Client: Our target is the N-terminal domain of a pyridoxamine 5'-phosphate oxidase family protein from unclassified Desulfobacterales, and the binder is a nanobody. What kind of surface does the binder cover? Here are the two starting sequences.

Target: MAKLTQDMKDIMEKTRGYSVATCTKGGIPNVVAMHFVKILSDDEIMMAQIFLKKSFENIQQNPTIAIAVWDYDVKPRKGYQFKGIARIETSGKNYDMAVEMVKAEKPDLTPKSAIVVKITDIFSISPGPNAGKNVEEIE
Starting binder: QVQLVESGGGLVRTGGSLRLSCAASGSISTLRVMKWYRQAPGLQREWIATILSFGLTSYASSVEGRFTGSRENEETVYLYLNNLEPEDTAVYYCEVIGSEPTGTYWGQGTQVTVSS

The predicted pose of the binder on its target:
């Protein structure tokens, strides 16, 4: 099963933003940058939805999501792609955490939802012999 | 409660083919991702394929080109094992990742034995 390692978590805490890809049911892609992301567990992450019109519409018809994160401050540079299934929460514990996270930095903003991603696969996108491989395939 | 049943394992000669199936039942009513793993004696469990709800499939490099995953419906997936080699001998497991309820579920496994 796919799990976030400490190395992945360190990159996620360090990053200045996440590239988030969604698509329509017919496969028309959309990509946005996101800032407000929180690790919920070894296989779930949460993103606060503040301004995401196309991505939000895509998730409702196709909950498949991909998230890329990079660390350019290390040599060689490291990156991961997280693939998962998104669900939208407009109330409850995860939503309350999204509100708290956003208001701690931007008190005037209230997220419309928490987008919770259940991670299904993780791929290395670091340069080198493991580029593009599922991390569960890498020893 | 969610139940997973793998089937289709057996004894086959080198170069032979098998079709494995994984059927999920119970309360998984939304998007499901189904994954195949295998475990040979004395080795760690190895990821081999991920099958999305649309049927898009990714493969470990060790099986790509020989194994083909497909989705029959939201509850059942297949793994076609072609050009089998003795190194493919393992117990094959299905993992289901669901969004409602959120959770990860495993089957009991099906034995594949490839004889020379």
């Amino acid at each position: 099963m796919a799990k976030l390692t400490q190395d992945m978590k360190d990159i996620m805490e360090k990053t200045r933003g996440y590239s988030v890809a969604t698509c329509t049911k017919g496969g028309i892609p959309n990509v946005v940058a996101m800032h407000f992301v929180k690790i919920l567990s070894d296989d779930e992450i949460m993103m606060a939805q503040i301004f995401l019109k196309k991505s939000f519409e895509n998730i409702q018809q196709n909950p498949t999501i991909a998230i890329a994160v990079w660390d350019y401050d290390v040599k060689p540079r490291k990156g991961y792609q997280f693939k998962g299934i998104a669900r939208i929460e407009t109330s409850g514990k995860n939503y309350d955490m999204a509100v708290e996270m956003v208001k701690a930095e931007k008190p005037d903003l209230t997220p419309k939802s928490a987008i919770v991603v259940k991670i299904t696969d993780i791929f290395s996108i670091s340069p080198g012999p493991n580029a593009g491989k599922n991390v569960e395939e890498i020893e | 409660q969610v139940q997973l049943v793998e089937s289709g394992g057996g004894l086959v000669r080198t170069g032979g083919s098998l079709r494995l199936s994984c059927a999920a039942s119970g309360s998984i009513s939304t998007l499901r991702v189904m994954k195949w793993y295998r475990q040979a004696p004395g080795l760690q469990r190895e990821w081999i394929a991920t099958i999305l709800s649309f049927g898009l499939t990714s493969y470990a490099s060790s099986v790509e080109g020989r194994f083909t995953g497909s989705r029959e419906n939201e509850e059942t997936v297949y793994l076609y094992l072609n050009n089998l080699e003795p190194e493919d001998t393992a117990v094959y497991y299905c993992e289901v990742i669901g969004s409602e309820p959120t959770g990860t579920y495993w089957g009991q496994g099906t034995q594949v034995t490839v004889s020379s």

Consultant: It covers a mostly stranded face, edged by loops and by a short acidic stretch of helix near the target's C-terminus. Structures and rankings here are all computed predictions about the interface, and no experiment stands behind them. Residues in both chains are numbered sequentially.

In the starting model, binder Lys35 forms salt bridges with target Asp121 and Glu136, while Tyr37 and Ser61 hydrogen-bond to Glu136 and Glu137. Trp47 packs against Asn134 and those same two glutamates. In the centre, binder Val33, Ile97 and Ser99 lie against target Ile85, Lys118 and Thr120. Leu31 touches Pro63 and Ile85, Phe54 rests on Asn62, Thr50 bonds to Asp121, and Thr102 bonds to Arg87.

Client: The first round pairs F54L in CDR2 with E95Y at the start of CDR3. How would you characterise their impact on the bound state?

Consultant: The bound state is predicted to be destabilised, so the starting design remains the running best. Phe54 packs on target Asn62, and Glu95 only grazes Met1. With both substitutions the model settles on no reliable arrangement, so the new contacts can't be read. Leu54 gives up an aromatic ring, which may matter, but the two effects can't be separated.

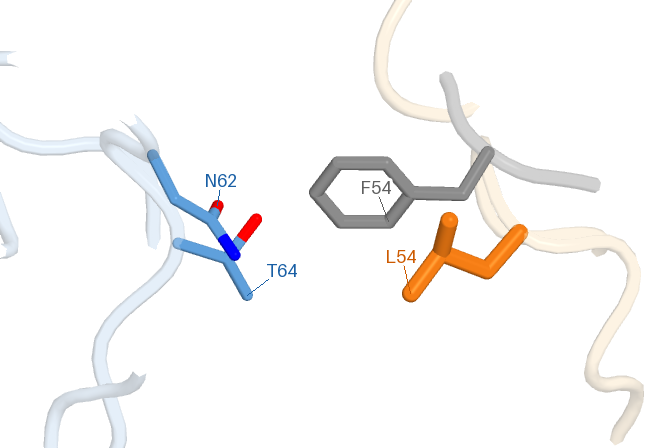
F54L, with the old side chain in gray, the new one in orange and target residues Asn62 and Thr64 in blue. Each close-up shows one of several predicted models, with close polar atoms joined by dashes; the description keeps to bonds found in a majority of the models.

Client: Next, V33N in CDR1 and I97L in CDR3, also on the starting design. Will they let the binder engage the target more strongly?

Consultant: No, far less strongly, by prediction; the starting design stays. Val33 packs on target Ile85 and Thr120, and Ile97 on Lys118 and Thr120. The variant has no dependable pose to compare. A plausible reason is that Asn33 puts a polar group where a greasy one met Ile85, though I97L came along with it.

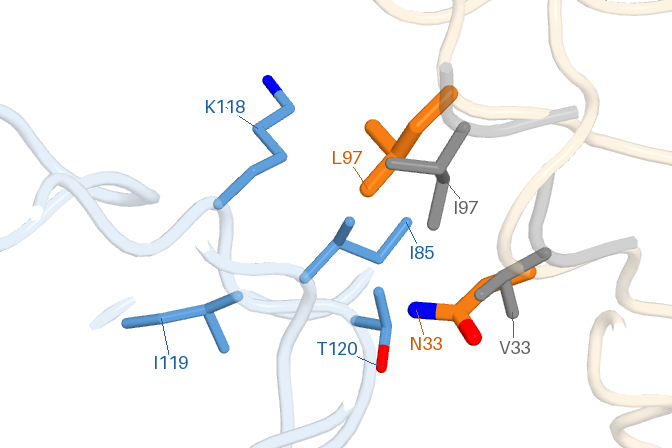
V33N and I97L, laid onto the earlier design's pose, with target residues Ile85, Lys118, Ile119 and Thr120.

Client: The third round keeps to CDR1: L31W with V33Q. What do they do to binding?

Consultant: They are expected to impair it badly, and the running best is unchanged. Leu31 sits on target Pro63 and Ile85, next to Val33's contacts with Ile85 and Thr120. Again the prediction commits to no clear pose. Gln33 is polar like Asn33, which fits the same inference about position 33, but the much bulkier Trp31 could equally be at fault.

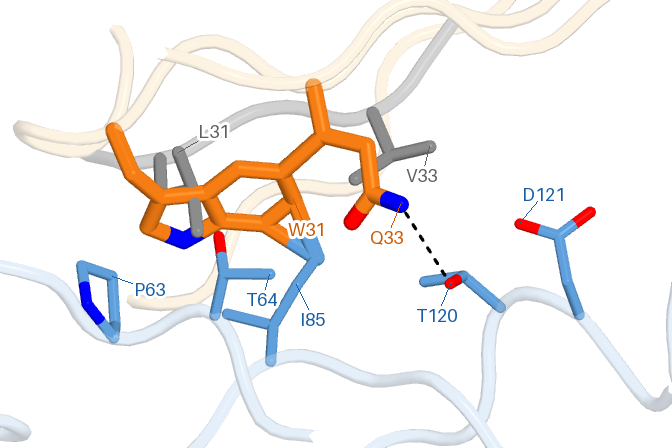
L31W and V33Q, with target residues Pro63, Thr64, Ile85, Thr120 and Asp121.

Client: Now a single substitution late in CDR3, T104R. Might this variant be expected to bind the target more poorly?

Consultant: No; it should bind far better, and it becomes the running best. Thr104 makes only marginal contact with target Met1 and Lys118. Arg104 packs on Met1 and Asp43, forms a salt bridge with Asp43, and hydrogen-bonds to the backbone of Ile119. A long, positively charged side chain probably suits this spot because it can meet the acidic Asp43.

CDR3 also gains backbone hydrogen bonds from Ser99 to Arg87 and from Glu100 to Lys118, and Pro101 packs on Arg87. The model loses Val33's contact with Ile85 and Phe54's with Asn62.

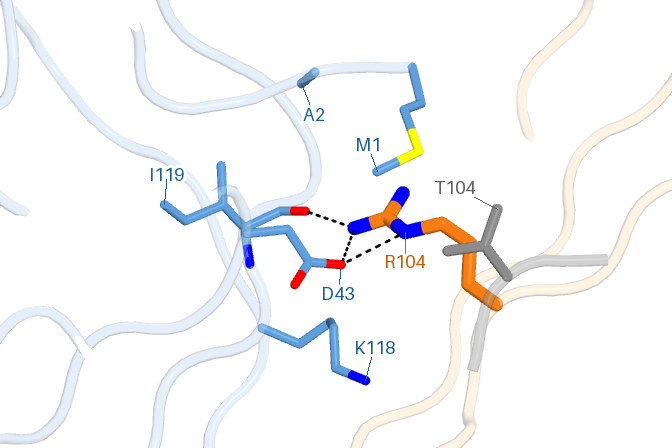
T104R, with target residues Met1, Ala2, Asp43, Lys118 and Ile119.

Client: With Arg104 in place, the next round is E100P plus P101L at the tip of CDR3. How do they affect the bound state?

Consultant: It is predicted to be strongly destabilised, so the T104R design stays. In that design the backbones of Glu100 and Pro101 both hydrogen-bond to target Lys118, and Pro101 packs on Arg87. Pro100 and Leu101 hold no steady contact, and Ser99 loses its bond to Arg87. Arg32 picks up packing on Pro63 and Ile85, while Leu31 leaves Pro63. Moving the proline may reshape the loop, but the pair can't be untangled.

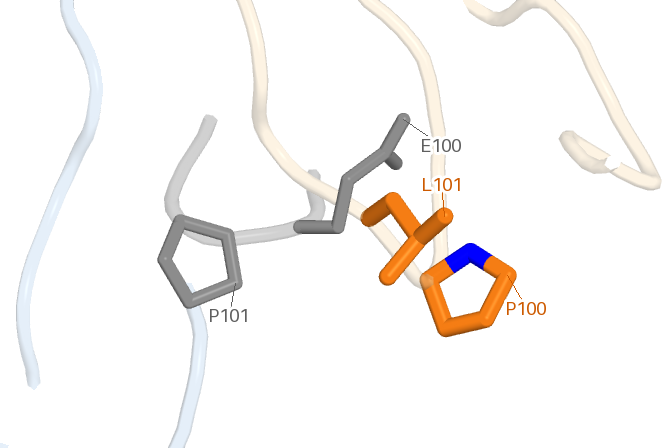
E100P and P101L, with the old binder laid onto the new pose and no target residue close enough to be drawn.

Client: Then E100N alone, on the same T104R design. Does it let the binder engage more strongly?

Consultant: No, less strongly, according to the prediction, and the running best holds. Asn100 loses the backbone hydrogen bond to target Lys118. Its neighbours slip too: Ser99 leaves Ile85 and Arg87, and Pro101 no longer packs on Arg87. Asn lacks the negative charge Glu offers near these basic residues, which may be part of the reason.

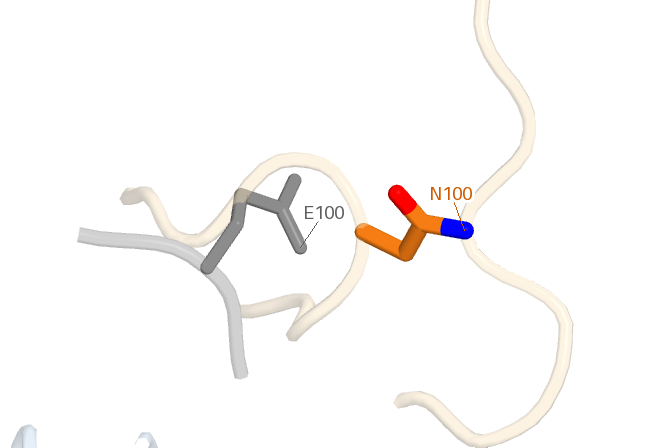
E100N, with the old binder laid onto the new pose and no target residue close enough to be drawn.

Client: One position earlier in CDR3, what does S99K do to binding?

Consultant: It is predicted to impair binding severely, and the T104R design is kept. Ser99 packs on target Ile85 and bonds through its backbone to Arg87. Lys99 touches more, lying against Pro63, Ile85 and Arg87, and Val33 regains Ile85. But Glu100 and Pro101 lose their backbone bonds to Lys118, and Pro101 leaves Arg87. Placing a positive charge beside Arg87 is probably unfavourable.

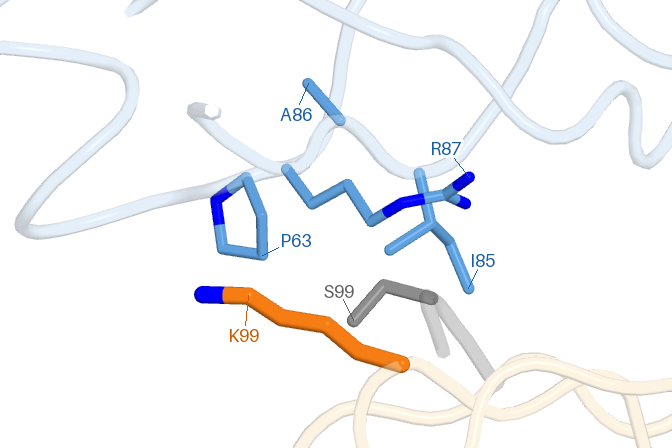
S99K, with target residues Pro63, Ile85, Ala86 and Arg87.

Client: The next round brings in two acids, S58D in CDR2 and T102D in CDR3. Might that variant bind more poorly?

Consultant: No; better binding is expected, and this variant becomes the running best. The contacts don't really explain why. Ser58 has no steady partner, and Asp58 only brushes target Phe123. Position 102 stays at the fringe of Lys118 before and after, and Pro101 even loses its backbone bond to that lysine. A negative charge near Lys118 could help at a distance, but that is a guess, and neither substitution was tried alone.

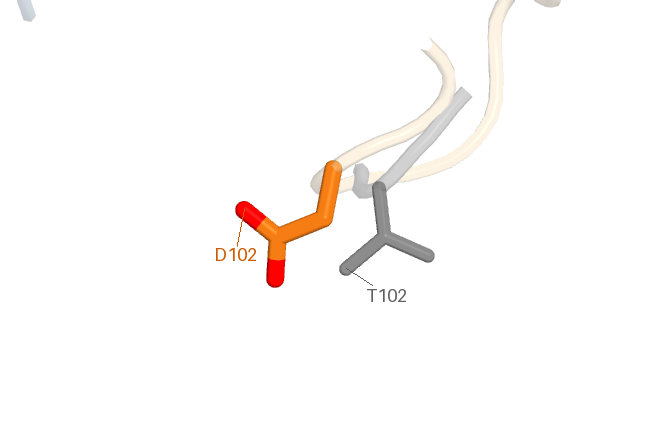
T102D, with no target residue close enough to be drawn.

Client: On that design, F54H in CDR2 is combined with G98P in CDR3. What is the impact on the bound state?

Consultant: It is predicted to be destabilised, and the running best stays as it was. Neither Phe54 nor His54 has a steady contact here, and position 98 keeps its backbone hydrogen bond to target Lys118. The changes show up nearby. Asp102 gains salt bridges with Arg87 and Lys118 but sits close to the like-charged Glu44. Ser99 loses Ile85 and Arg87, and Glu100 loses Lys118. Proline's rigidity may have shifted the loop, though F54H can't be excluded.

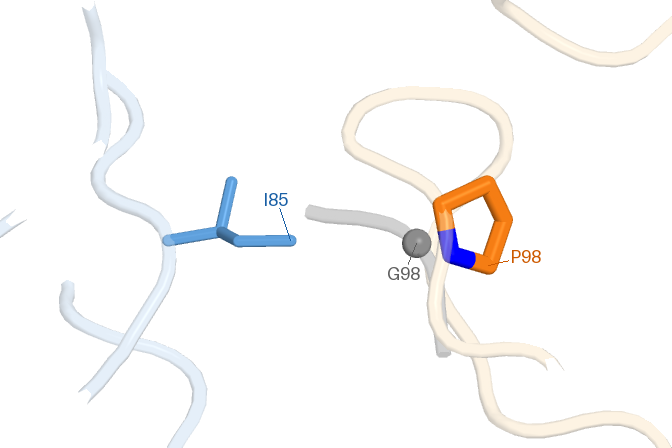
G98P, with target residue Ile85.

Client: Next come L31K in CDR1 and R104P in CDR3. Does the binder engage the target more strongly with them?

Consultant: No, far less strongly, by prediction, so the design with Asp58 and Asp102 is retained. Lys31 still packs on target Pro63, as Leu31 did. Pro104 keeps only Met1, losing the contacts with Asp43 and the hydrogen bond to the Ile119 backbone. Glu100 also lets go of Lys118. Loss of the positive charge facing Asp43 is the likeliest reason, with the caveat that L31K was present too.

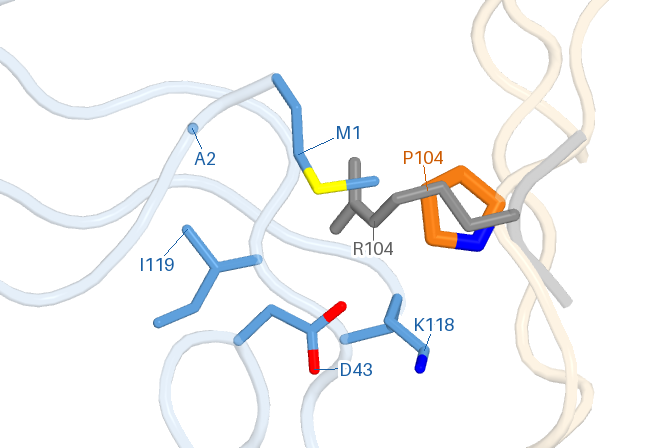
R104P, with target residues Met1, Ala2, Asp43, Lys118 and Ile119.

Client: Position 31 comes up again, as L31N, this time with L52Y in CDR2. How is binding affected?

Consultant: It is predicted to be enhanced, and this variant is the new running best. Asn31 still packs on target Pro63. Leu52 has no steady contact, whereas Tyr52 packs on Lys83. The added aromatic contact is a reasonable explanation, but the pair was never split, so Asn31 may contribute as well.

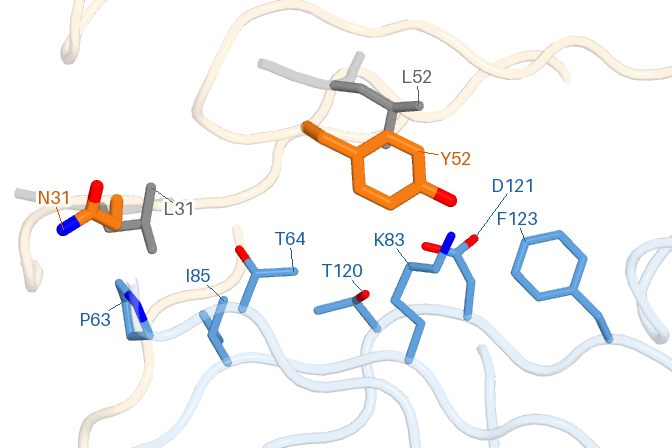
L31N and L52Y, with target residues Pro63, Thr64, Lys83, Ile85, Thr120, Asp121 and Phe123.

Client: Staying in CDR2, T50N is paired with F54H. Should we expect poorer binding from this variant?

Consultant: Yes, much poorer binding is expected, and the running best is unchanged. Thr50 both hydrogen-bonds to target Asp121 and packs on it; Asn50 keeps only the bond. Phe54 is packing on Asn62 in this design, and His54 is not. Tyr52 also leaves Lys83, and Ile97 and Gly98 lose Lys118. The larger Asn50 may disturb its surroundings, but F54H shares the blame.

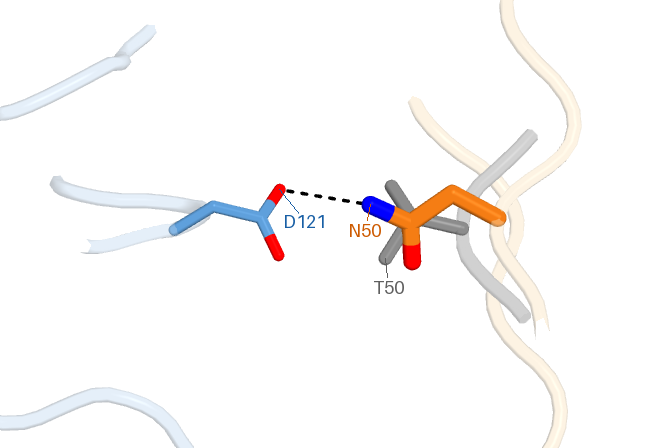
T50N, with target residue Asp121.

Client: T50H by itself, then. What happens to the bound state?

Consultant: It is predicted to be strongly destabilised, so Thr50 stays in the running best. His50 also keeps the hydrogen bond to target Asp121 and loses the packing. Tyr52 now packs on Thr64, but Lys35 loses its salt bridge with Glu136, and Tyr37 loses its hydrogen bonds to Glu136 and the Met1 backbone. As with Asn50, the added size is a likely cause.

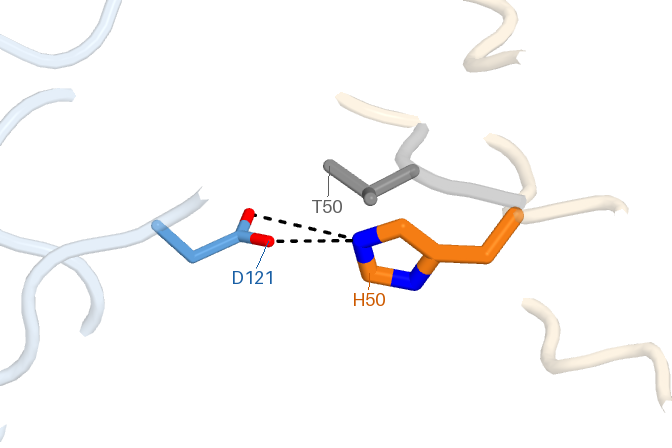
T50H, with target residue Asp121.

Client: What about D58W, also in CDR2? Will it let the binder engage more strongly?

Consultant: No, far less strongly, the prediction says, and Asp58 is kept. Trp58 does pack on target Phe123, which Asp58 scarcely reaches, and Tyr52 gains a hydrogen bond to Asp121. In exchange, Tyr52 leaves Lys83 and Gly98 loses its backbone bond to Lys118. The bulk of Trp58 may displace its neighbours, so one new aromatic contact doesn't guarantee a better interface.

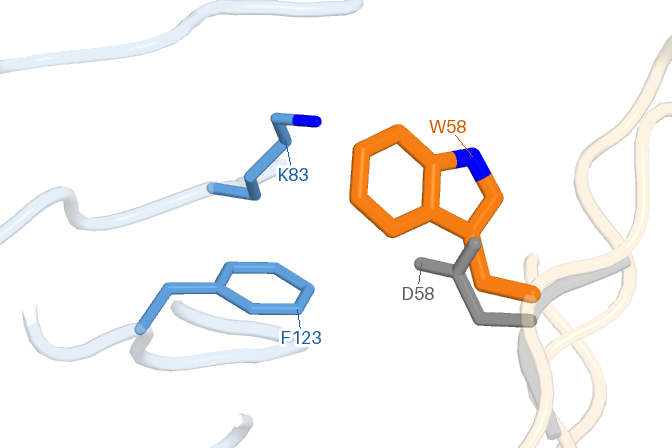
D58W, with target residues Lys83 and Phe123.

Client: Now two basic residues, V33K in CDR1 and G98R in CDR3. What do they do to binding?

Consultant: They are expected to impair it severely, leaving the running best in place. Val33 packs on target Thr120, and Gly98 makes its backbone bond to Lys118. The variant yields no trustworthy pose. Arg98 would bring positive charge towards Lys118, a likely problem, while Lys33 replaces a nonpolar side chain with a charged one. Either could be responsible.

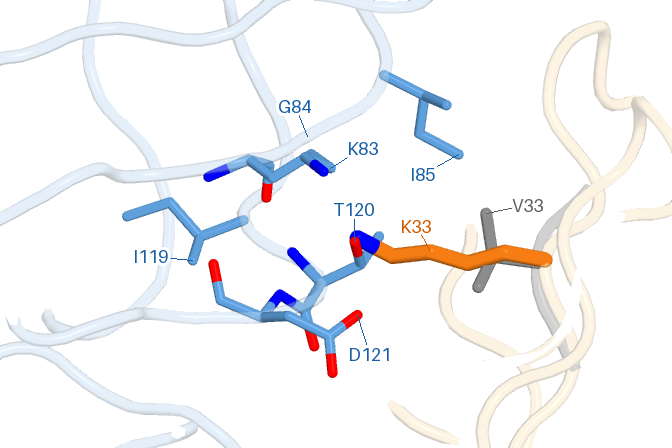
V33K, laid onto the earlier design's pose, with target residues Lys83, Gly84, Ile85, Ile119, Thr120 and Asp121.

Client: And T57V in CDR2: might it bind more poorly?

Consultant: No; binding should be similar, so the running best is not replaced. Neither Thr57 nor Val57 has a steady contact with the target, which fits the lack of a predicted effect.

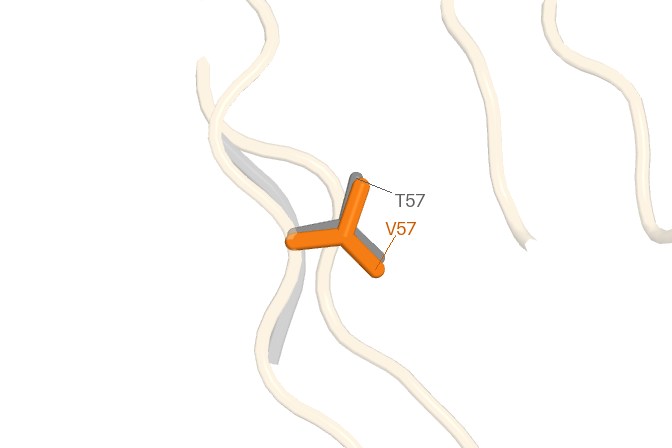
T57V, with no target residue close enough to be drawn.

Client: Where does that leave the best design overall?

Consultant: It is the variant from the L31N and L52Y round, which also carries S58D, T102D and T104R. It is predicted to bind far better than the starting design.

Final binder: QVQLVESGGGLVRTGGSLRLSCAASGSISTNRVMKWYRQAPGLQREWIATIYSFGLTDYASSVEGRFTGSRENEETVYLYLNNLEPEDTAVYYCEVIGSEPDGRYWGQGTQVTVSS

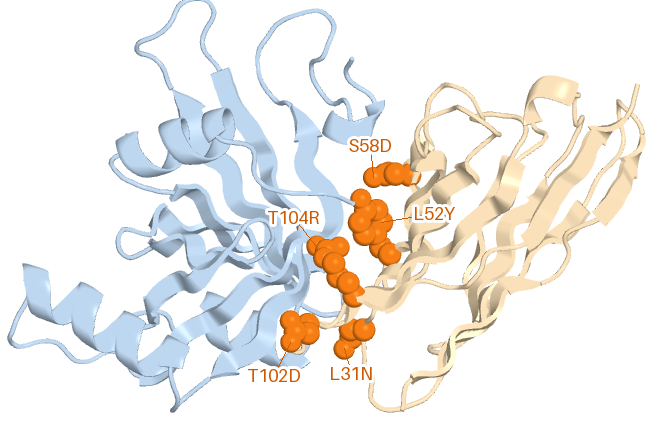
The whole final complex, with the target in pale blue, the binder in pale orange and the side chains that differ from the start as orange spheres.

Client: So what does this target want from a binder?

Consultant: The predictions favor a positive charge at each of two acidic patches. Arg104 answers Asp43, and it is the clearest gain because it was tested alone. Lys35 answers Asp121 and Glu136, supported by Tyr37, Trp47 and Ser61 around the C-terminal glutamates, though none of those four was varied.

Between the patches, position 50 favors a small side chain that can hydrogen-bond to Asp121; Thr serves, while Asn and His fare much worse. Position 33 seems to want a compact nonpolar residue, since every variant with Asn, Gln or Lys there does far worse, always with a partner change. Tyr52 on Lys83 looks useful, though it arrived together with Asn31.

The CDR3 stretch from Gly98 to Pro101 works largely through its backbone, against Arg87 and Lys118. The predictions favor leaving it alone, and especially avoiding added positive charge at Ser99. Acids at 58 and 102 came in together with a gain that the contacts don't explain, and a bulky Trp at 58 is disfavored. Position 57 appears tolerant, at least of Val.